Fitting a Minibinder to an Acidic Surface of a Cupin Protein

A surface crowded with aspartate and glutamate poses a chemical problem. Its carboxylates are already well served by water, so a binder must repay whatever water it displaces through salt bridges, hydrogen bonds or nonpolar packing. The target here, a bacterial mannose-6-phosphate isomerase-like protein of the cupin superfamily, presents such a surface to a helical minibinder of 93 residues.

Target sequence: MDFKDHGKEPYVLNIEDATKENSNFRTTIWTGENLQVTLMSVEPGDDIGLEKHEGDQFLRIEDGKGFVQMGDSEDNLTFEENAEDDYAIMIPAGKYHNVTNTGDEPLKIYSIYAPPEHEAGTVHKTKAEAEAAEAEEE

Starting binder sequence: SVPALIAEAQALAEAIKQFMRRYLSPSAPENDESDREAAEDFQKIKASYERVHAKAVKSPDKKVKALNRRNFHKFRTMELAYNRRKARRAAAQ

Folding the sequences together gives this model.
Amino acid sequence: MDFKDHGKEPYVLNIEDATKENSNFRTTIWTGENLQVTLMSVEPGDDIGLEKHEGDQFLRIEDGKGFVQMGDSEDNLTFEENAEDDYAIMIPAGKYHNVTNTGDEPLKIYSIYAPPEHEAGTVHKTKAEAEAAEAEEE
Amino acid sequence: SVPALIAEAQALAEAIKQFMRRYLSPSAPENDESDREAAEDFQKIKASYERVHAKAVKSPDKKVKALNRRNFHKFRTMELAYNRRKARRAAAQ
């Protein structure tokens, strides 16, 4: 499937199918004024990467198993939950967080950032590409 | 050198990923042989982590700093999952 960021245009999709079909670490599919939708695929044993954002973030697991960690400091993630298919993960603004793929298959997630976090049209084929991009911006 | 240290940090991240897949996933075997293998591999990764971390804390490079922070959390997450595996194995005895 050839994904693209549909920008601020009206757009309707089967997000479960899109999320499961996406093989990029991160694919932006819609970037509006107030929120951004991305698709993610995380390899078994890998993770999204420890991070925090100024805005709220919503994650939904469409396929796979994850270990969710959150906390107020990067070295103290006291909130811990296991999650799987159909689980929603609400990440408050400013909260450090990570999700680790603890399953045998790729972890398929869609994410909503409010407000938008990544440049419209951003695609990271691999986690390494996402890490390189983030290191340069900081 | 900075390029060499980046490569070491990336190899460490990959080793942690492979340990998670091999020993800590749902399909991972849980028996006496795999317990021994996991213990050996964990000690190798721990030693590698300590070595890479000691070099990384001395580096002013932004990429090295970012990789070191991420490897810290990867290693702790692996260690937590490994400790849970050990507890599960002991309880099943």

All structures and effects on binding described here come from computer prediction, with no laboratory measurement behind them. Each mutant is compared with the parent sequence, meaning the best design up to that point. Replacements are always in the binder.

1. Binder R70, on helix 3, rests against target G49 and forms salt bridges with E131 and E134. What follows from the replacement R70K? It is predicted to diminish binding sharply, and arginine stays. No reliable bound arrangement emerges for the mutant. Since lysine keeps the positive charge, charge alone seems insufficient here, and the shape or hydrogen bonding of the side chain may matter.

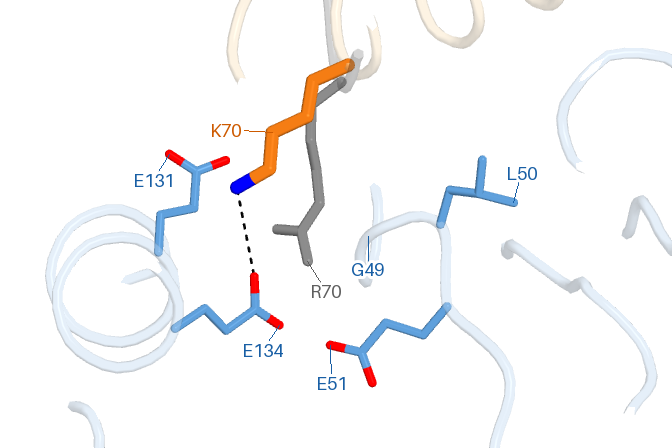
R70K is shown with the old side chain in gray, the new one in orange, and target G49, L50, E51, E131 and E134 in blue. These views use one predicted model apiece and draw its polar contacts as dashes; the description keeps to bonds found in a majority of the models.

2. On helix 1, binder M20 lies against target G45, and binder R21 against target P44. How do M20D and R21Y fare together? The mutant is predicted to bind far more weakly and is set aside. Its placement on the target is uncertain. Aspartate may be unwelcome beside an acidic loop, but its effect cannot be separated from that of the tyrosine.

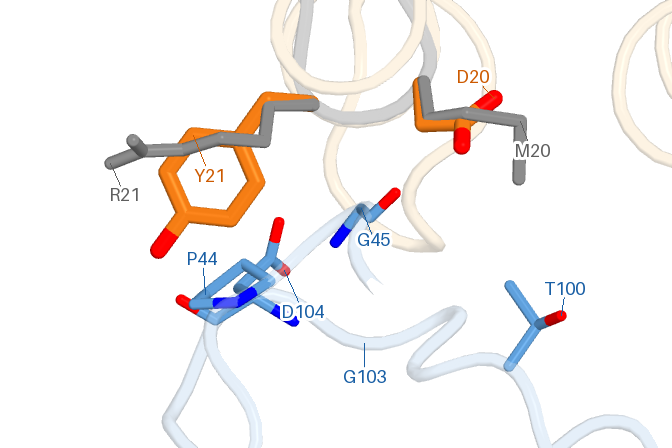
The M20D and R21Y mutant is laid onto the parent's pose, near target P44, G45, T100, G103 and D104.

3. Binder loop residue P26 meets target K65, G103 and D104, while L67 on helix 3 only grazes target E131. What do P26N and L67H do? They are predicted to be tolerated without gain, so neither is kept. N26 still touches K65 and makes a backbone hydrogen bond with target T102, while H67 remains peripheral. Binder S27 loses its backbone bond to D104, suggesting that gains and losses roughly cancel.

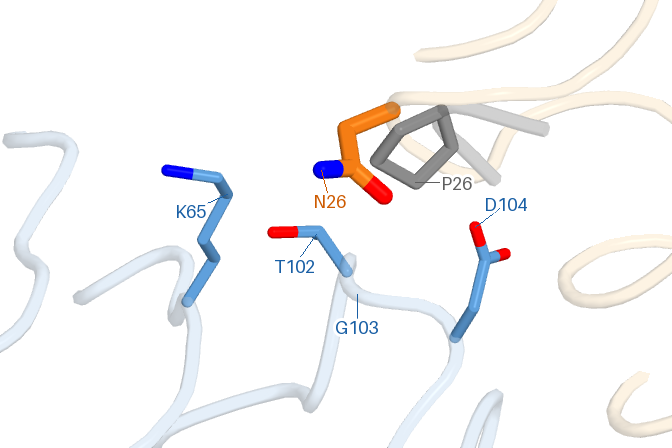
P26N appears beside target K65, T102, G103 and D104.

4. Binder K17, on helix 1, forms a salt bridge with target E43 and lies along G45 and D46. What is the effect of K17I? It is predicted to be severely damaging, and lysine is retained. The mutant has no dependable docked structure. A plausible reason is that a branched hydrocarbon offers this polar loop no hydrogen bond in exchange for displaced water.

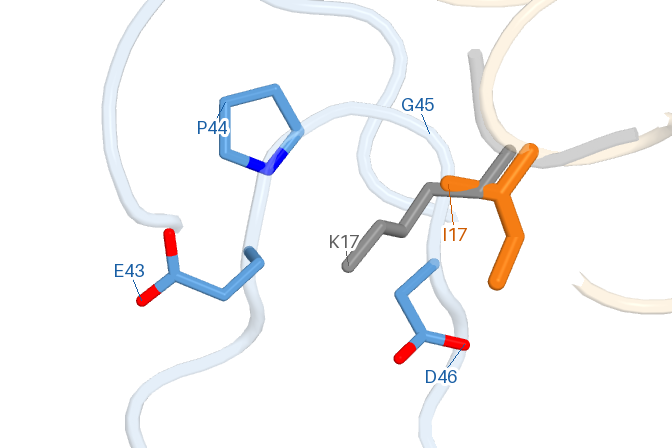
K17I is drawn with target E43, P44, G45 and D46.

5. Binder R21 leans on the ring of target P44. What happens with R21L alone? Predicted binding is much weaker, so the parent sequence stands. Leucine still touches P44, although binder M20 loses its contact with target G45. These small shifts hardly explain so large a drop; losing a positive charge near an acidic surface may contribute.

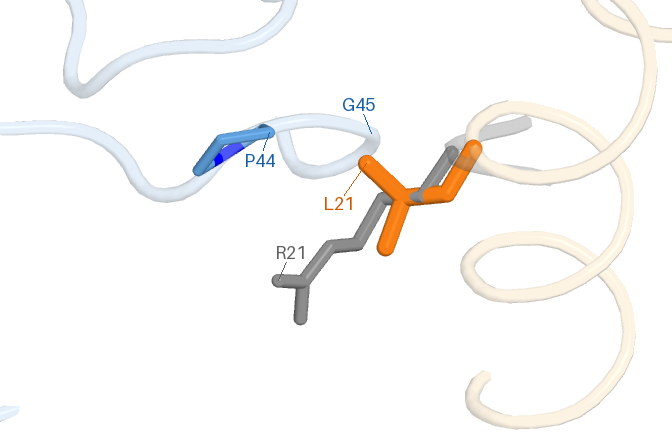
R21L is shown next to target P44 and G45.

6. Binder A66, on helix 3, makes no lasting contact with the target. Does A66V change anything? It is predicted to boost binding and enters the parent sequence. Valine just brushes target E138, and binder K74 gains packing against target D47. The larger side chain may help fill the edge of the interface, though the direct contact is slim evidence.

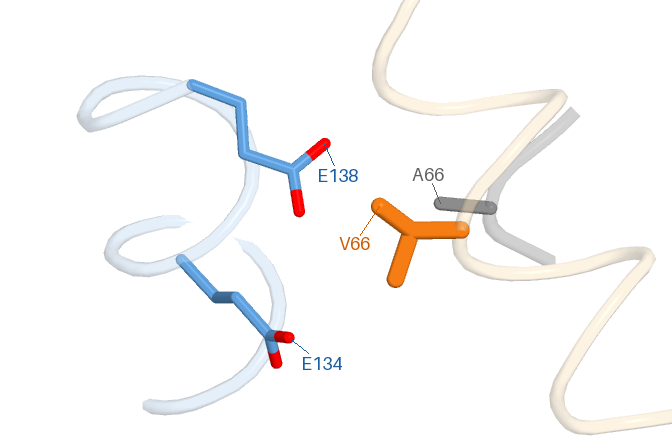
A66V appears with target E134 and E138.

7. One turn away, binder K63 touches target A135. How does K63L compare? This mutant is predicted to bind more tightly, and L63 is carried forward. Leucine meets both E131 and A135 on the target helix, while binder K62, V66 and L67 gain packing against target A135, E134 and E131, respectively. Nonpolar side chains probably suit this helix because alanine and the carbon stems of glutamates offer a surface to cover.

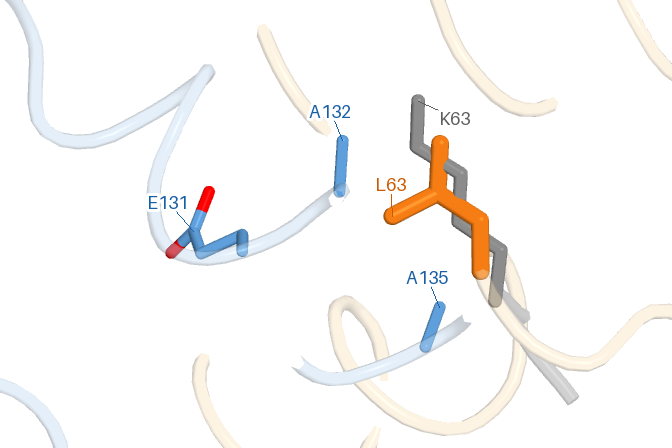
K63L is drawn beside target E131, A132 and A135.

8. Binder V66 now sits against target E134 and A135, and H73, farther along helix 3, against target L50 and L77. What comes of V66Y with H73N? The pair is predicted to diminish binding greatly and is dropped. Y66 reaches target E131 as well, but binder K62 and L63 each lose some packing. N73 keeps L50 and hydrogen bonds to target N98, yet gives up L77. Crowding by tyrosine, the shorter reach of asparagine, or both could be responsible.

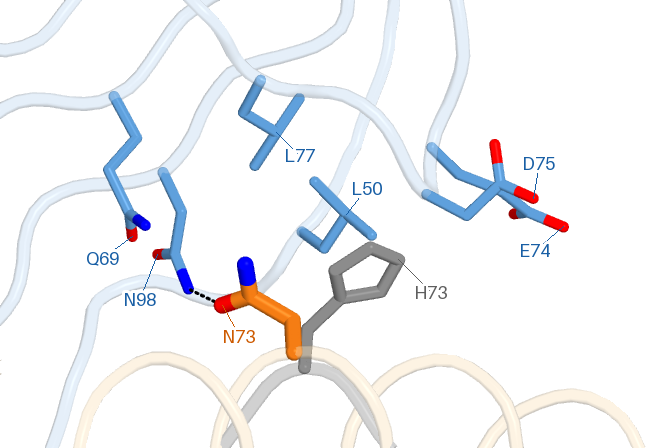
H73N is shown among target L50, Q69, E74, D75, L77 and N98.

9. Binder loop residue S25 hydrogen bonds to target D104, and L80 on helix 3 rests on target F67. What is expected of S25H with L80R? The mutant is predicted to bind more weakly and is not kept. R80 trades the aromatic contact for a salt bridge with target E80. H25 only skims the target, and binder S27 also loses its hydrogen bonds to D104. The new ion pair apparently fails to cover these losses, though neither replacement can be blamed alone.

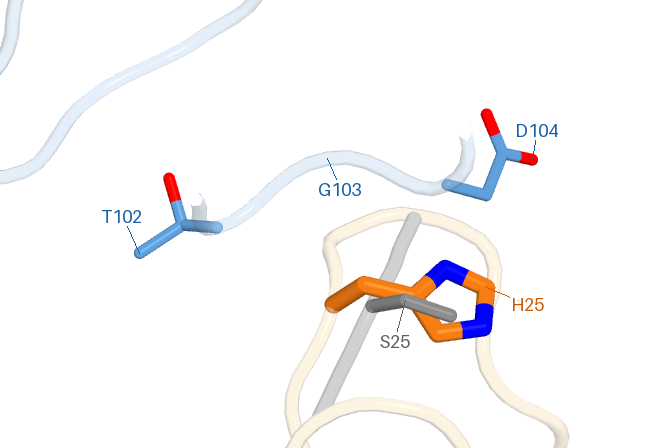
S25H appears near target T102, G103 and D104.

10. Binder K17 still pairs with target E43 and lies along G45 and D46. How does K17Q fare? It is predicted to be tolerated, with no advantage, and lysine stays. Glutamine preserves the packing and exchanges the salt bridge for a hydrogen bond to the backbone of target P44. Taken with K17I, this suggests that the position needs a flexible, polar side chain more than a charge.

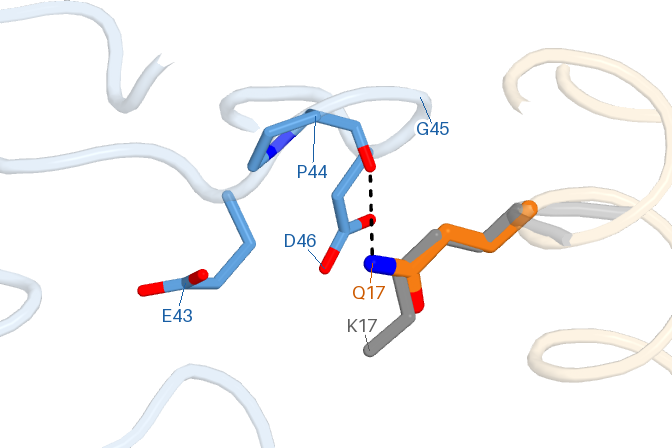
K17Q is drawn against target E43, P44, G45 and D46.

11. In the current parent sequence, binder R70 touches target G49, hydrogen bonds to the L50 backbone and forms salt bridges with E51, E131 and E134. Binder A81, on the same helix, has no steady partner. What do R70Q and A81L do together? They are predicted to be advantageous, and both are carried forward. Q70 gives up the salt bridges but keeps the G49 contact and backbone bond, while L81 and binder T77 both gain contact with target F67. Covering that ring may supply the gain, and glutamine may hold the backbone in a way lysine could not, but the contributions are not isolated.

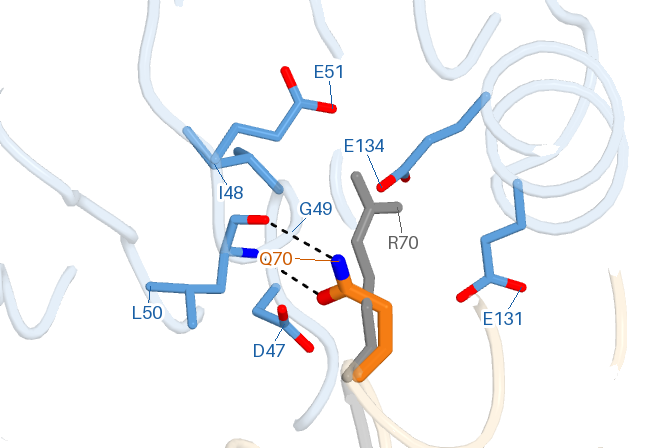
R70Q is shown with target D47 through E51, E131 and E134.

12. Binder R69, on helix 3, lies against target E74 and forms a salt bridge with E134, while binder L81 covers target F67. What results from R69E plus L81V? The combination is predicted to be highly damaging and is discarded. E69 loses the salt bridge and puts a negative charge near E74, and V81 falls short of F67. Repulsion is a likely cause, although this mutant alone cannot separate it from the lost packing.

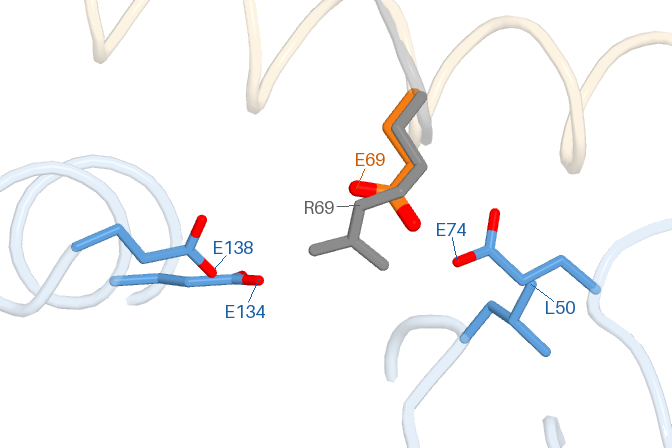
R69E appears with target L50, E74, E134 and E138.

13. Binder S27 hydrogen bonds to target D104. On helix 3, binder K74 pairs with target D46 and D47 but also lies near the positive K127. What about S27T with K74I? Predicted binding is essentially unchanged, and neither is adopted. T27 preserves the hydrogen bonds, whereas I74 scarcely reaches D47. The lost salt bridges may be worth little once desolvation and repulsion from K127 are paid for, or added packing by threonine may compensate.

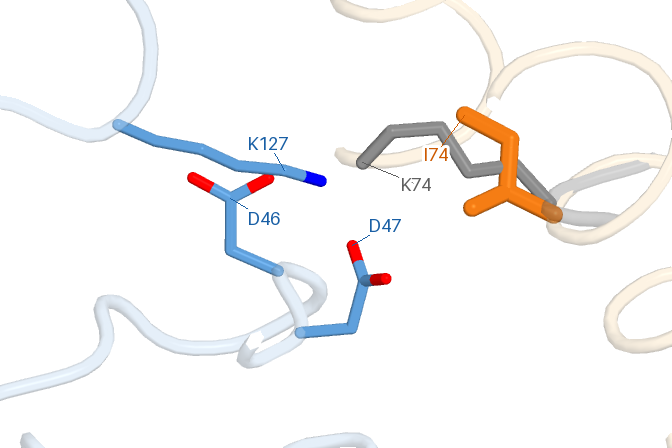
K74I is drawn near target D46, D47 and K127.

14. Binder L80 and L81 both contact target F67. How do L80T and L81I compare? They are predicted to be tolerated, leaving the parent sequence as it is. T80 makes only glancing contact, but I81 stays on the ring and binder R84 joins it. The task of covering F67 can apparently be shared among neighbors.

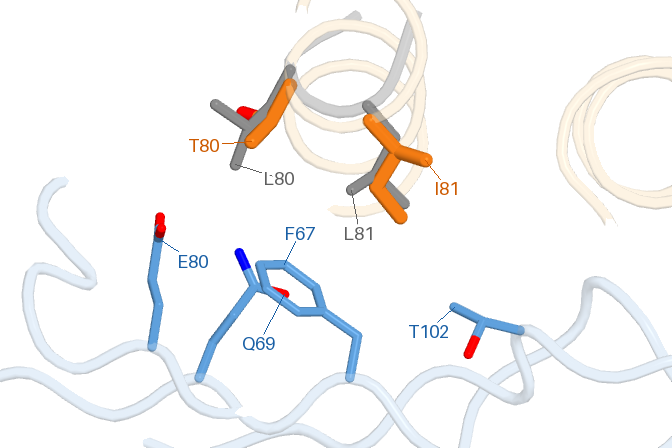
L80T and L81I are shown with target F67, Q69, E80 and T102.

15. Binder L81 rests on target F67. What does L81V do by itself? It is predicted to be roughly neutral, and leucine stays. Valine has no lasting target contact, so this piece of packing seems dispensable and cannot readily explain the gain in mutant 11. The result also points to R69E as the main liability in mutant 12.

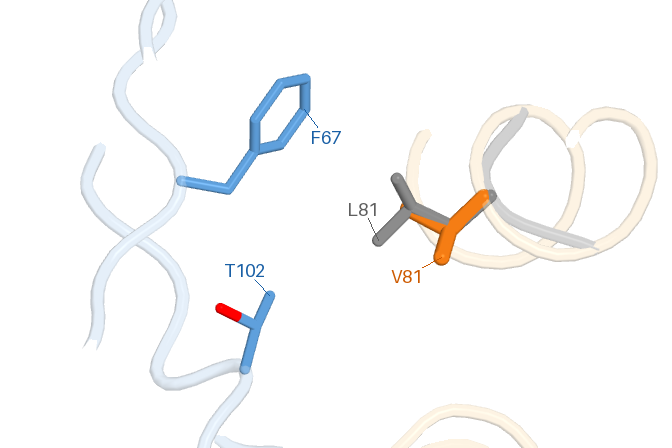
L81V appears beside target F67 and T102.

16. Binder P26 touches target K65 and G103. What is the effect of P26R? The mutant is predicted to bind about as tightly as the parent sequence, which keeps proline. Arginine forms a salt bridge with target E84 and hydrogen bonds to T102 and the backbones of G66 and A83. However, it sits near the positive K65, and binder S27 loses its backbone bond to target D104. These costs, along with the loss of proline's rigidity, may offset the new contacts.

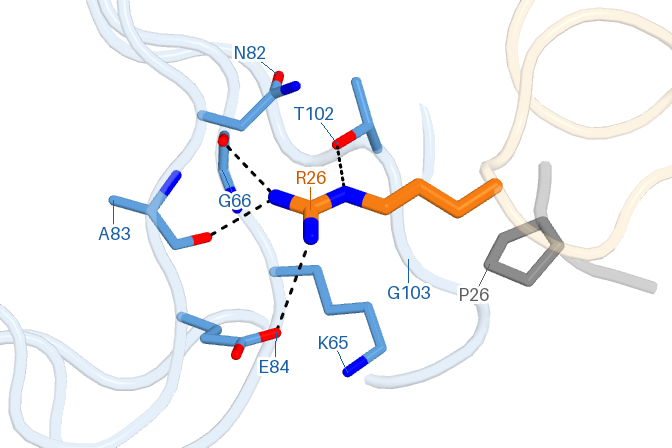
P26R is drawn among target K65, G66, N82, A83, E84, T102 and G103.

17. Binder H73 nestles against target L50, L77 and N98 and hydrogen bonds to N98. How does H73M fare? It is predicted to be tolerated without improvement, so histidine remains. Methionine loses the hydrogen bond but keeps the packing and adds target Q69. Filling this space may matter more than the polar bond.

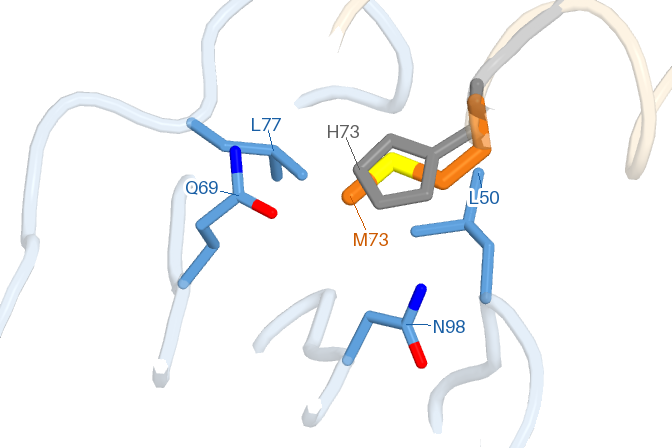
H73M is shown with target L50, Q69, L77 and N98.

The best design overall is mutant 11, which carries K63L, A66V, R70Q and A81L and is predicted to bind far more tightly than the start.

Its sequence: SVPALIAEAQALAEAIKQFMRRYLSPSAPENDESDREAAEDFQKIKASYERVHAKAVKSPDKLVKVLNRQNFHKFRTMELLYNRRKARRAAAQ

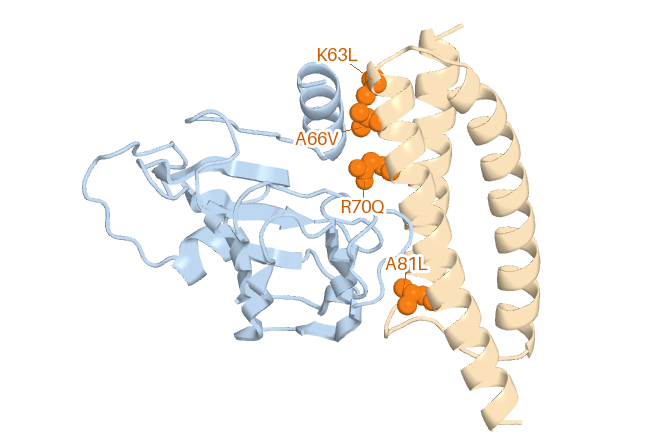
The whole final complex is shown with the target in pale blue, the binder in pale orange, and side chains that differ from the start as orange spheres.

The predictions favor a binder that meets this acidic target with nonpolar packing and selectively placed positive charge. Helix 3 carries most of the interface. Binder positions 63 and 66 favor moderate aliphatic side chains against the target helix. Position 70 suits a side chain that hydrogen bonds to the target L50 backbone, as glutamine does, and position 73 accepts histidine or methionine, both of which span target L50 and L77. Binder positions 77, 80 and 81 cover target F67, with some latitude at 80 and 81. Elsewhere, the predictions favor a long polar residue at 17, arginine at 21 and 69, and small hydroxyl side chains at 25 and 27 facing target D104.

The replacements to avoid, on predicted binding, are isoleucine at 17, leucine at 21, lysine at 70 and very probably an acid at 69. The pairs M20D with R21Y, V66Y with H73N, and S25H with L80R are also disfavored. Even on so acidic a surface, an extra salt bridge is no guarantee of tighter predicted binding.